Scientist: The target is the bacterial protein desulfoferrodoxin.

Target sequence: MEVLTGNVNEEKHVPFVEEMENGYRVTVGKPALHPMKEKHLIEFIELYVDGVLVGKKEFSADEEPVAVFEVAKGKQVFAREFCNLHGLWQGELE

Starting nanobody, numbered sequentially rather than by an antibody scheme: QVQLQESGGGLVQSGGSLRLSCAASRNIDYNFYVGWYRQAPGNQRELVASIYGPDYTTYVDSVKGRFTISRDIAENTVYLQMNSLNPEDTAVYYCKGMEYRGSTLNSYWGKGTQVTVSS

Predicted complex (target, then binder):
């Protein structure tokens, strides 16, 4: 499984991870959310904290590609998301 | 709606163990999150441990190695095994469930169970 990371032309796929009081929020698509249609959608978002998968949200068409995870915080945090047309993408907490 | 009921709290001596249960009122799908939180008097409620999906677990540093969260899908129940308890673990323990319904995040709280650790 090949993991893709961001560049300027693919900002819509790199998941954006932000810290919240009791966990993290992950958003796919900036400045506008990634499309969520049956033939083109984000199928899931996964959150990893210190190398451990700690949460996963799966999506259907017409859902917004946003997930909130209330989990213990860690030192290294990243998210992965899978687009059914464009593959697996990863973004780090900045 | 989901109703959550905690049980298993009580008084225990330092170094002892307790097992808390969080029973859900109906079958919950695999995307159902359960977190155990605790609140000591005068403090805000804080996350202690969480479980999501099949086995995605987290723990705050103060309980790592002492507490274990687990799930019994058949019984719609999540457990918190608490070992090597100390007086600082004294609090009301709450379970919180969360699930997405489409894009809407629904949250449910139990009523809480008191854990008191004597020195």
């Amino acid at each position: 499984m090949e993991v893709l990371t961001g560049n300027v032309n693919e900002e819509k796929h790199v998941p954006f991870v932000e810290e919240m009081e009791n966990g993290y929020r992950v958003t796919v698509g900036k400045p506008a959310l990634h499309p969520m249609k049956e033939k083109h959608l984000i199928e899931f978002i996964e959150l990893y904290v210190d190398g451990v998968l700690v949460g996963k949200k799966e999506f259907s068409a017409d859902e917004e590609p946003v997930a909130v995870f209330e989990v213990a915080k860690g030192k290294q945090v990243f998210a992965r998301e899978f687009c059914n047309l464009h593959g697996l993408w990863q973004g780090e907490l900045e | 709606q989901v109703q959550l009921q905690e049980s298993g709290g009580g008084l225990v001596q330092s170094g002892g163990s307790l097992r808390l249960s969080c029973a859900a009122s109906r079958n919950i799908d695999y995307n159902f999150y359960v977190g155990w939180y605790r609140q000591a008097p005068g403090n805000q409620r804080e996350l202690v441990a969480s479980i999501y999906g099949p086995d995605y677990t987290t723990y705050v540093d103060s309980v790592k190695g002492r507490f274990t969260i687990s799930r019994d899908i058949a019984e719609n129940t999540v457990y918190l095994q608490m070992n090597s308890l100390n007086p600082e673990d004294t609090a009301v323990y709450y379970c919180k469930g969360m699930e997405y319904r489409g894009s809407t995040l629904n949250s449910y709280w139990g009523k809480g169970t008191q854990v008191t650790v004597s020195s």

Colleague: All structures and binding effects here are computed predictions, not measurements.

Scientist: Do Y to E at position 52 and T to W at 57, both in CDR2, weaken binding?

Colleague: Yes, the prediction is weaker. Binder Y52 lies against target G55 and K56 and hydrogen-bonds to the K56 backbone, while binder T57 only grazes target V54. The candidate has no reliable placement. Losing a flat ring against the strand could explain that, but so could the bulky tryptophan.

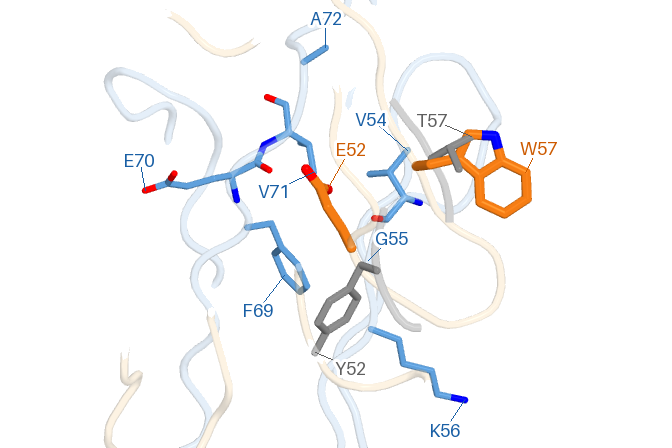
Y52E and T57W overlaid on the earlier pose near target V54, G55 and K56, with old side chains gray, new ones orange and target residues blue. Throughout, dashed lines are the polar contacts of just the one model drawn; the text follows the consensus of the predictions, so the two can differ.

Scientist: Would R to E at position 101, in CDR3, make the binder better?

Colleague: Probably not; it looks worse. Binder R101 has no consistent target contact, yet reversing its charge leaves the binding pose uncertain. The contacts don't explain this.

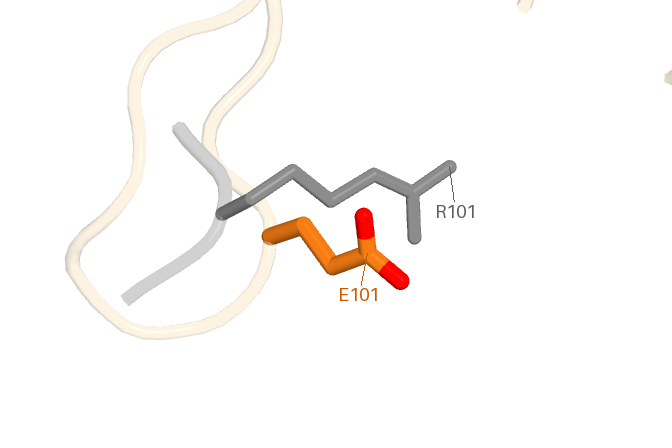
R101E overlaid on the earlier pose, with no target residue close enough to draw.

Scientist: With D to G at position 55 and Y to V at 59, how would the binder fare against the incumbent?

Colleague: Likely far better, so both replacements stay. In CDR2, position 55 has no lasting contact before or after, and 59 merely brushes target A72 either way. What changes is binder Y52: it leaves target K56, settles against F69 and V71, and hydrogen-bonds to the E70 backbone. Perhaps the loop relaxes into a better fit, though neither replacement can be credited alone.

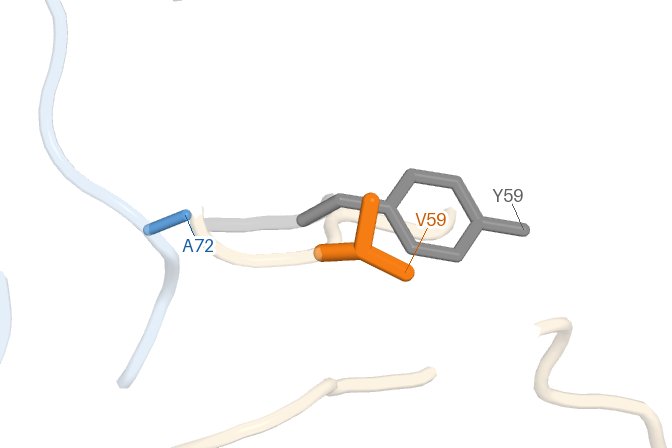
Y59V beside target A72.

Scientist: Is T to V at position 57 with K to G at 96 an upgrade?

Colleague: No, a large predicted downgrade, with no dependable pose. Binder T57 hardly reaches the target, but K96, in CDR3, forms a salt bridge with target E70. Glycine cannot balance that negative charge, which makes it the likelier culprit.

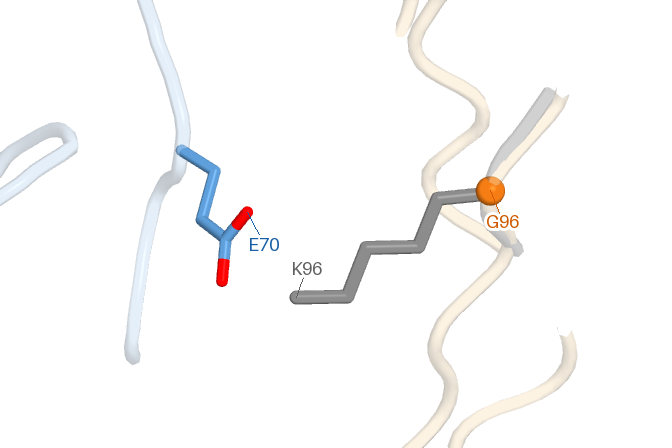
K96G overlaid on the earlier pose near target E70.

Scientist: Do Y to E at position 52 and T to S at 58 make this a weaker binder?

Colleague: Yes, much weaker in the prediction, and its placement is unresolved. Binder T58, in CDR2, touches target V54, V71 and A72 and hydrogen-bonds to the A72 backbone. Serine retains a hydroxyl, whereas glutamate at 52 swaps a well-seated ring for a negative charge near target E70. I suspect the glutamate more.

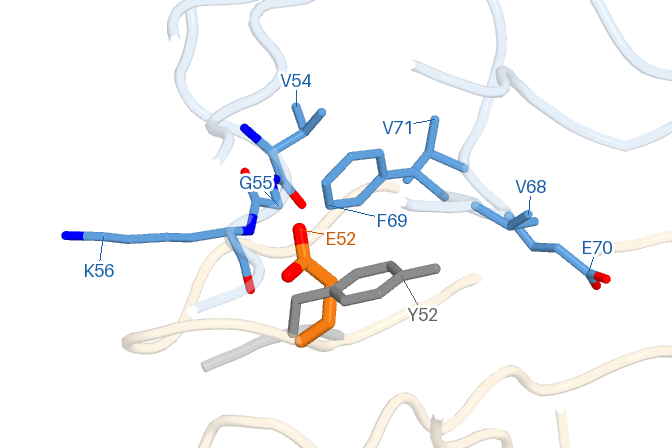
Y52E overlaid on the earlier pose near target G55, F69, E70 and V71.

Scientist: Would T to Y at position 58 with L to N at 105 improve it?

Colleague: Probably not; it looks far worse, with no trustworthy pose. Tyrosine may be too large for the spot binder T58 fills beside target A72. Asparagine also puts a polar group where binder L105, in CDR3, covers the hydrophobic target V68. Either could be responsible.

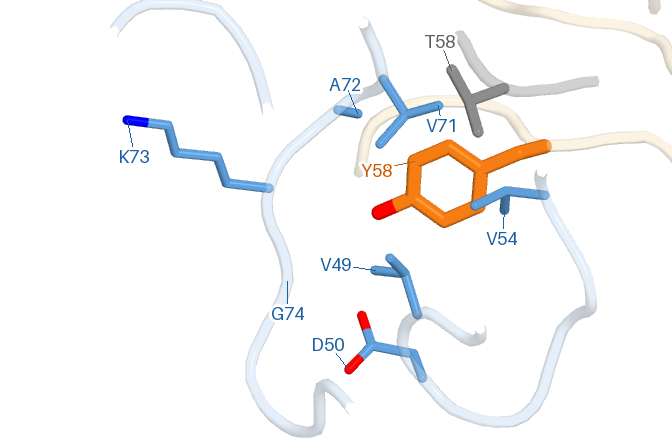
T58Y near target V54, V71 and A72.

Scientist: How would Y to D at position 33 and Y to L at 52 compare with the incumbent?

Colleague: Likely far worse, and no clear pose emerges. Binder Y33, in CDR1, rests against target E70, which an aspartate could repel. Leucine at 52 stays hydrophobic but lacks the ring and hydroxyl that seem to suit the target's strands. The two effects can't be separated.

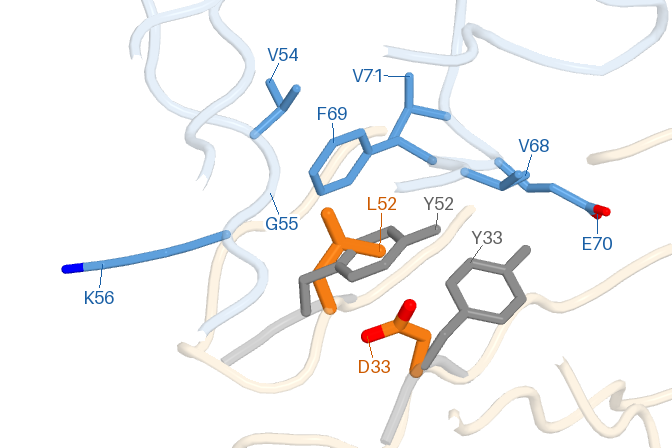
Y52L and Y33D overlaid on the earlier pose near target G55, F69, E70 and V71.

Scientist: Is Y to K at position 52, by itself, an upgrade?

Colleague: No, a steep predicted downgrade, without a settled pose. This isolates binder Y52. Lysine might seem a match for target E70, but the tyrosine bonds to that residue's backbone while covering G55, F69 and V71. Shape and hydrogen bonding apparently count for more here than opposite charge.

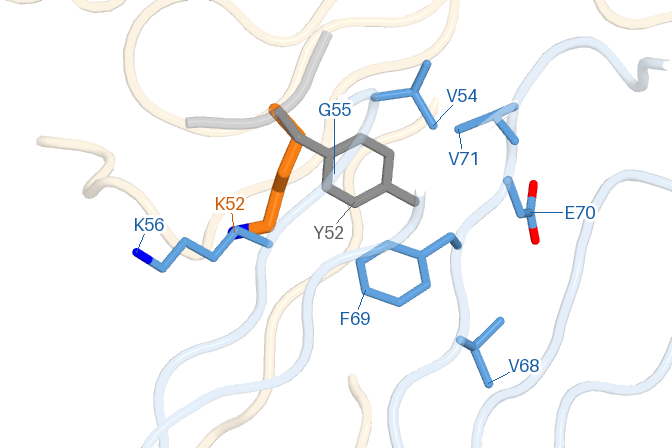
Y52K overlaid on the earlier pose near target G55, F69, E70 and V71.

Scientist: Do Y to N at position 52 and Y to H at 56 weaken binding?

Colleague: Yes, predicted binding is far weaker. Binder N52 only skims target V54, G55 and K56, losing the tyrosine's hydrogen bond. Binder Y56, also in CDR2, spans target L53 through K56, whereas histidine reaches just L53 and V54. Both smaller residues cover less of the strand, which plausibly explains the drop.

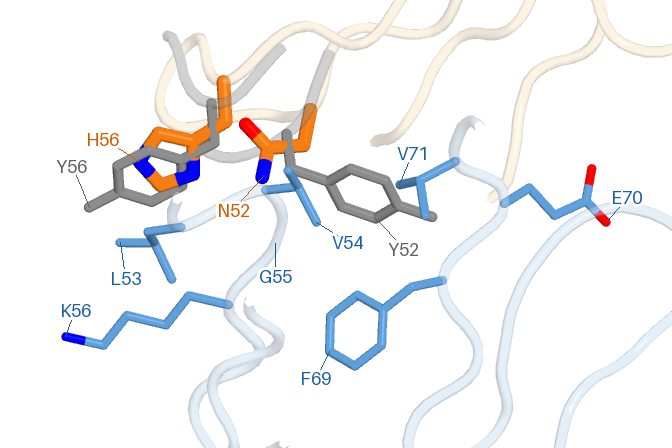
Y52N and Y56H near target L53, V54, G55 and K56.

Scientist: Would Y to V at position 56 with S to R at 103 help?

Colleague: Probably not; it looks much worse, and the pose is uncertain. Valine is probably too short to cover the strand as binder Y56 does. Binder S103, in CDR3, nestles against target E64 and hydrogen-bonds to its backbone, a close fit that arginine may spoil despite its favorable charge.

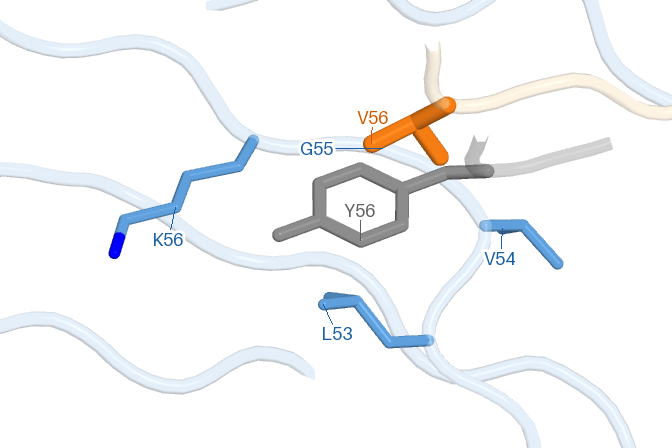
Y56V beside target L53, V54, G55 and K56.

Scientist: Were the binder to carry S to F at position 50, how would it fare?

Colleague: Likely far worse than the incumbent, with no convincing placement. Binder S50, in CDR2, sits at the fringe of contact with target E70, V71 and A72. That gap is probably too narrow for a phenyl ring.

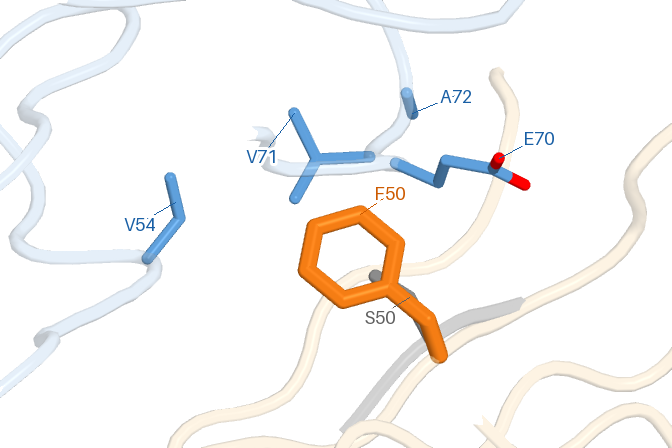
S50F overlaid on the earlier pose near target E70, V71 and A72.

Scientist: Is T to S at position 58, alone, an upgrade?

Colleague: Yes, a predicted upgrade, and it joins the incumbent. Binder S58 gives up target V71 but keeps V54, A72 and the hydrogen bond to the A72 backbone. The hydroxyl seems to be what matters, and shedding the methyl may ease the fit. This also points to glutamate at 52 as the problem in the earlier pairing.

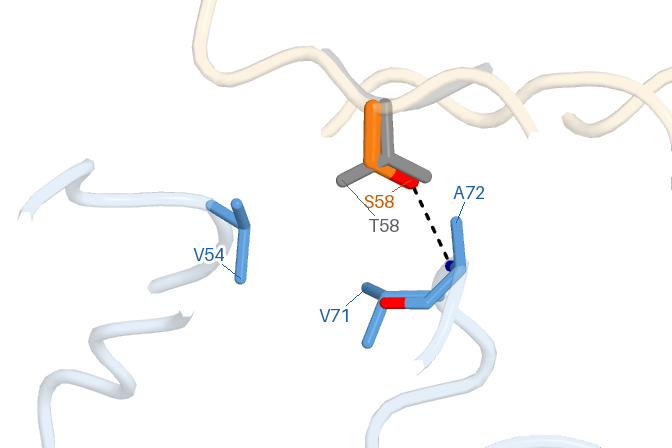
T58S beside target V54, V71 and A72.

Scientist: Does S to Y at position 103 make it a weaker binder?

Colleague: Yes, much weaker by prediction. Binder Y103 still touches target E64, but the backbone hydrogen bond is gone. Tyrosine's hydroxyl sits at the end of a long ring, presumably too far out to stand in for serine's.

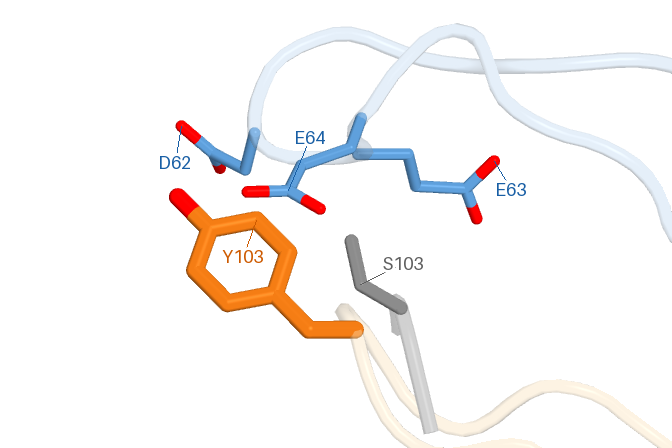
S103Y near target D62, E63 and E64.

Scientist: Would T to I at position 57 with S to P at 58 be better?

Colleague: Probably not; it looks far worse and lacks a reliable pose. Binder T57 only brushes target L53 and V54, but S58 supplies the hydrogen bond to target A72. Proline has neither a hydroxyl nor a backbone NH and constrains the chain, so it is the stronger suspect.

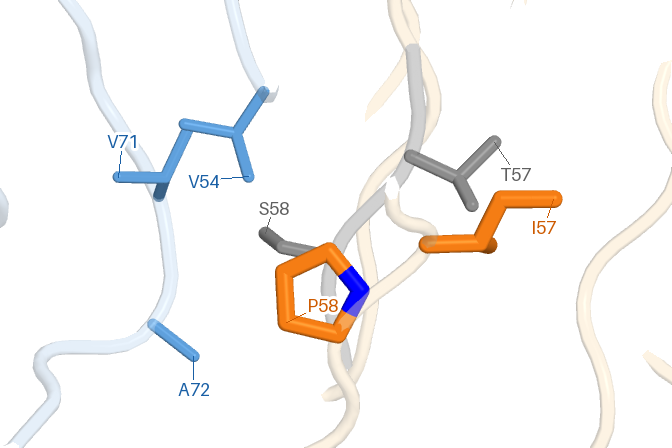
S58P and T57I near target V54, V71 and A72.

Scientist: How would Y to R at position 33 with T to V at 57 fare against the incumbent?

Colleague: Likely worse. Binder Y33 lies against target E70 and hydrogen-bonds to its backbone. Arginine bonds to the target K56 backbone instead, rather than pairing with E70. Binder V57 just grazes target V54. The redirected contact may be a poor trade, but the valine could also contribute.

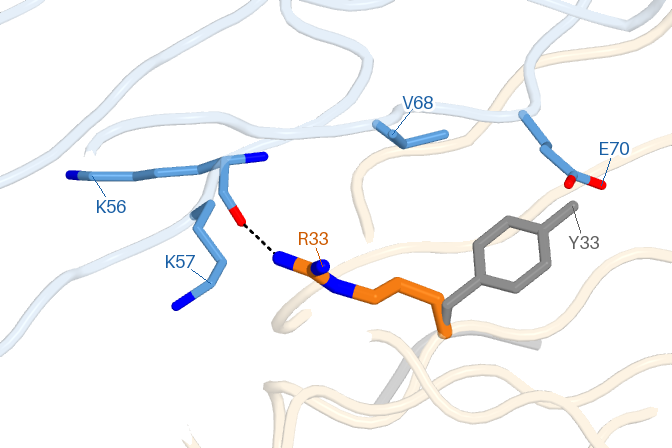
Y33R near target K56, K57, V68 and E70.

Scientist: Is Y to T at position 56 an upgrade?

Colleague: No, a predicted downgrade. Binder T56 keeps target L53 and V54 but loses G55 and K56. Elsewhere, binder S50 gains a hydrogen bond to the target E70 backbone and S58 reaches target V71. Those gains apparently don't repay the lost coverage of the strand.

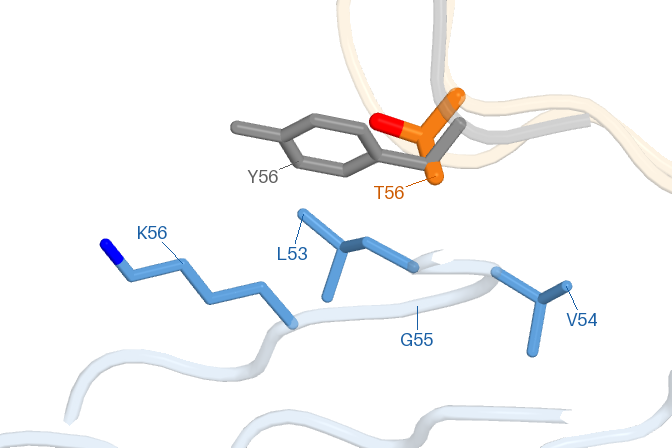
Y56T beside target L53, V54, G55 and K56.

Scientist: Do Y to S at position 33 and R to E at 101 weaken binding?

Colleague: No, the prediction is stronger, and both are carried forward. Binder S33 gives up the tyrosine's contacts with target E70, position 101 still has no regular partner, and binder S50 now rests against target V71. A smaller residue at 33 may let the surfaces settle, but the contacts don't establish that. R101E alone looked worse in the starting design, so its effect may depend on context.

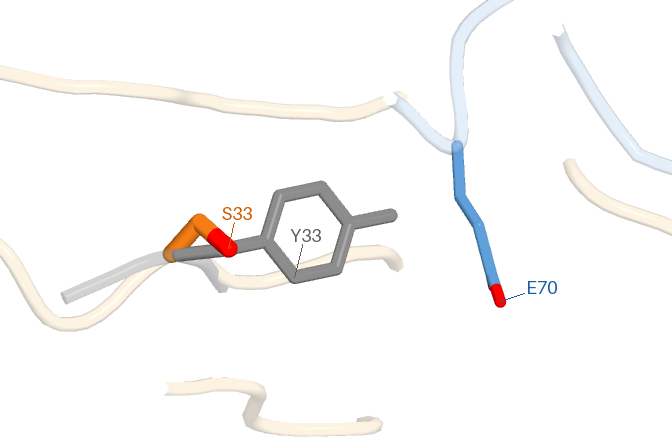
Y33S near target E70.

Scientist: Would S to H at position 103 make the binder better?

Colleague: Probably not; it looks far worse. Like tyrosine, histidine stays against target E64 but loses the backbone hydrogen bond. Being polar seems insufficient without serine's short reach.

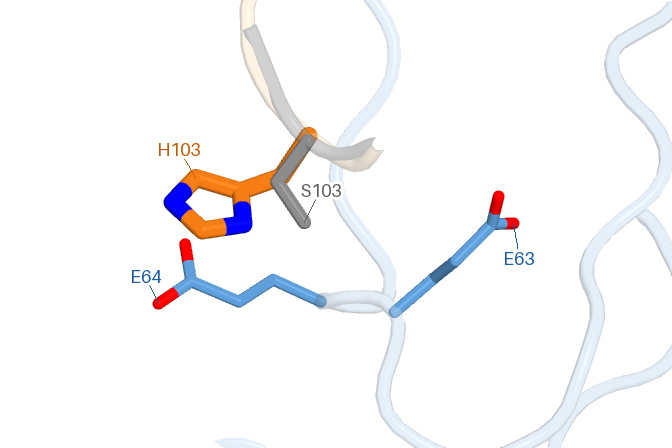
S103H near target E63 and E64.

Scientist: With Y to H at position 56 and S to Y at 103, how would it fare?

Colleague: Likely far worse than the incumbent, with no clear pose. In earlier candidates, histidine at 56 covers less of the target's L53 to K56 stretch, and tyrosine at 103 loses the bond to target E64. Both weaknesses may be at work.

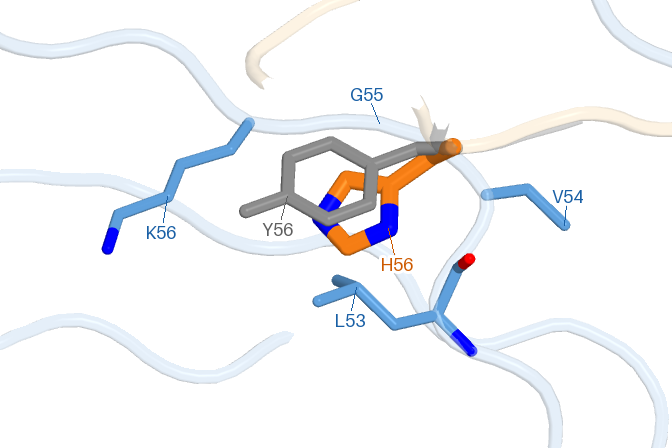
Y56H overlaid on the earlier pose beside target L53, V54, G55 and K56.

Scientist: Which design comes out best overall?

Colleague: The one carrying Y33S, D55G, T58S, Y59V and R101E. It is predicted to bind far better than the start, with a confidently modelled interface.

Final sequence: QVQLQESGGGLVQSGGSLRLSCAASRNIDYNFSVGWYRQAPGNQRELVASIYGPGYTSVVDSVKGRFTISRDIAENTVYLQMNSLNPEDTAVYYCKGMEYEGSTLNSYWGKGTQVTVSS

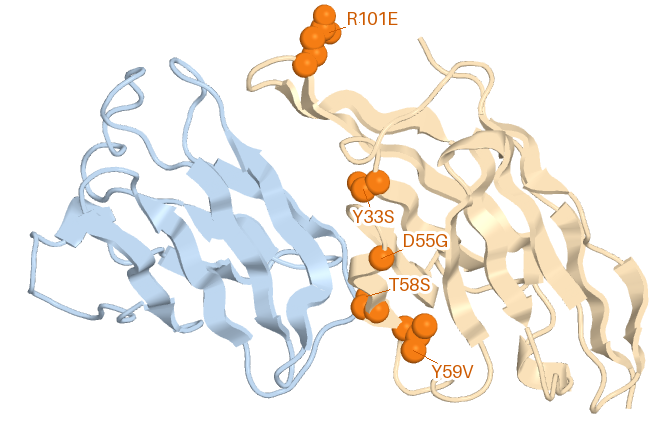
The final complex, with the target pale blue, the binder pale orange and side chains that differ from the start as orange spheres.

Scientist: So what does this target want from a binder?

Colleague: The predictions favor tyrosines lying across its strands: binder Y52 over target G55, F69 and V71, and binder Y56 along target L53 to K56. They favor small residues at close quarters, with binder S58 and S103 bonding to the backbones of target A72 and E64, and binder S50 beside target V71.

Target E70 takes a salt bridge from binder K96 and a hydrogen bond from framework Y37, with M98 alongside. Binder L47, V60 and L105 give hydrophobic cover to target V71, A72 and V68 respectively, while binder Y100 lies against target K57 and bonds to the V68 backbone. None of this group is varied alone, so its importance is inferred mainly from the modelled contacts.

The predictions argue against trading the tyrosines at 52 and 56 for smaller or charged residues, and against rings at 50 or 103. Less directly, they discourage bulk or proline at 58 and removing the charge at 96. They favor preserving the central contacts while trying smaller side chains around them.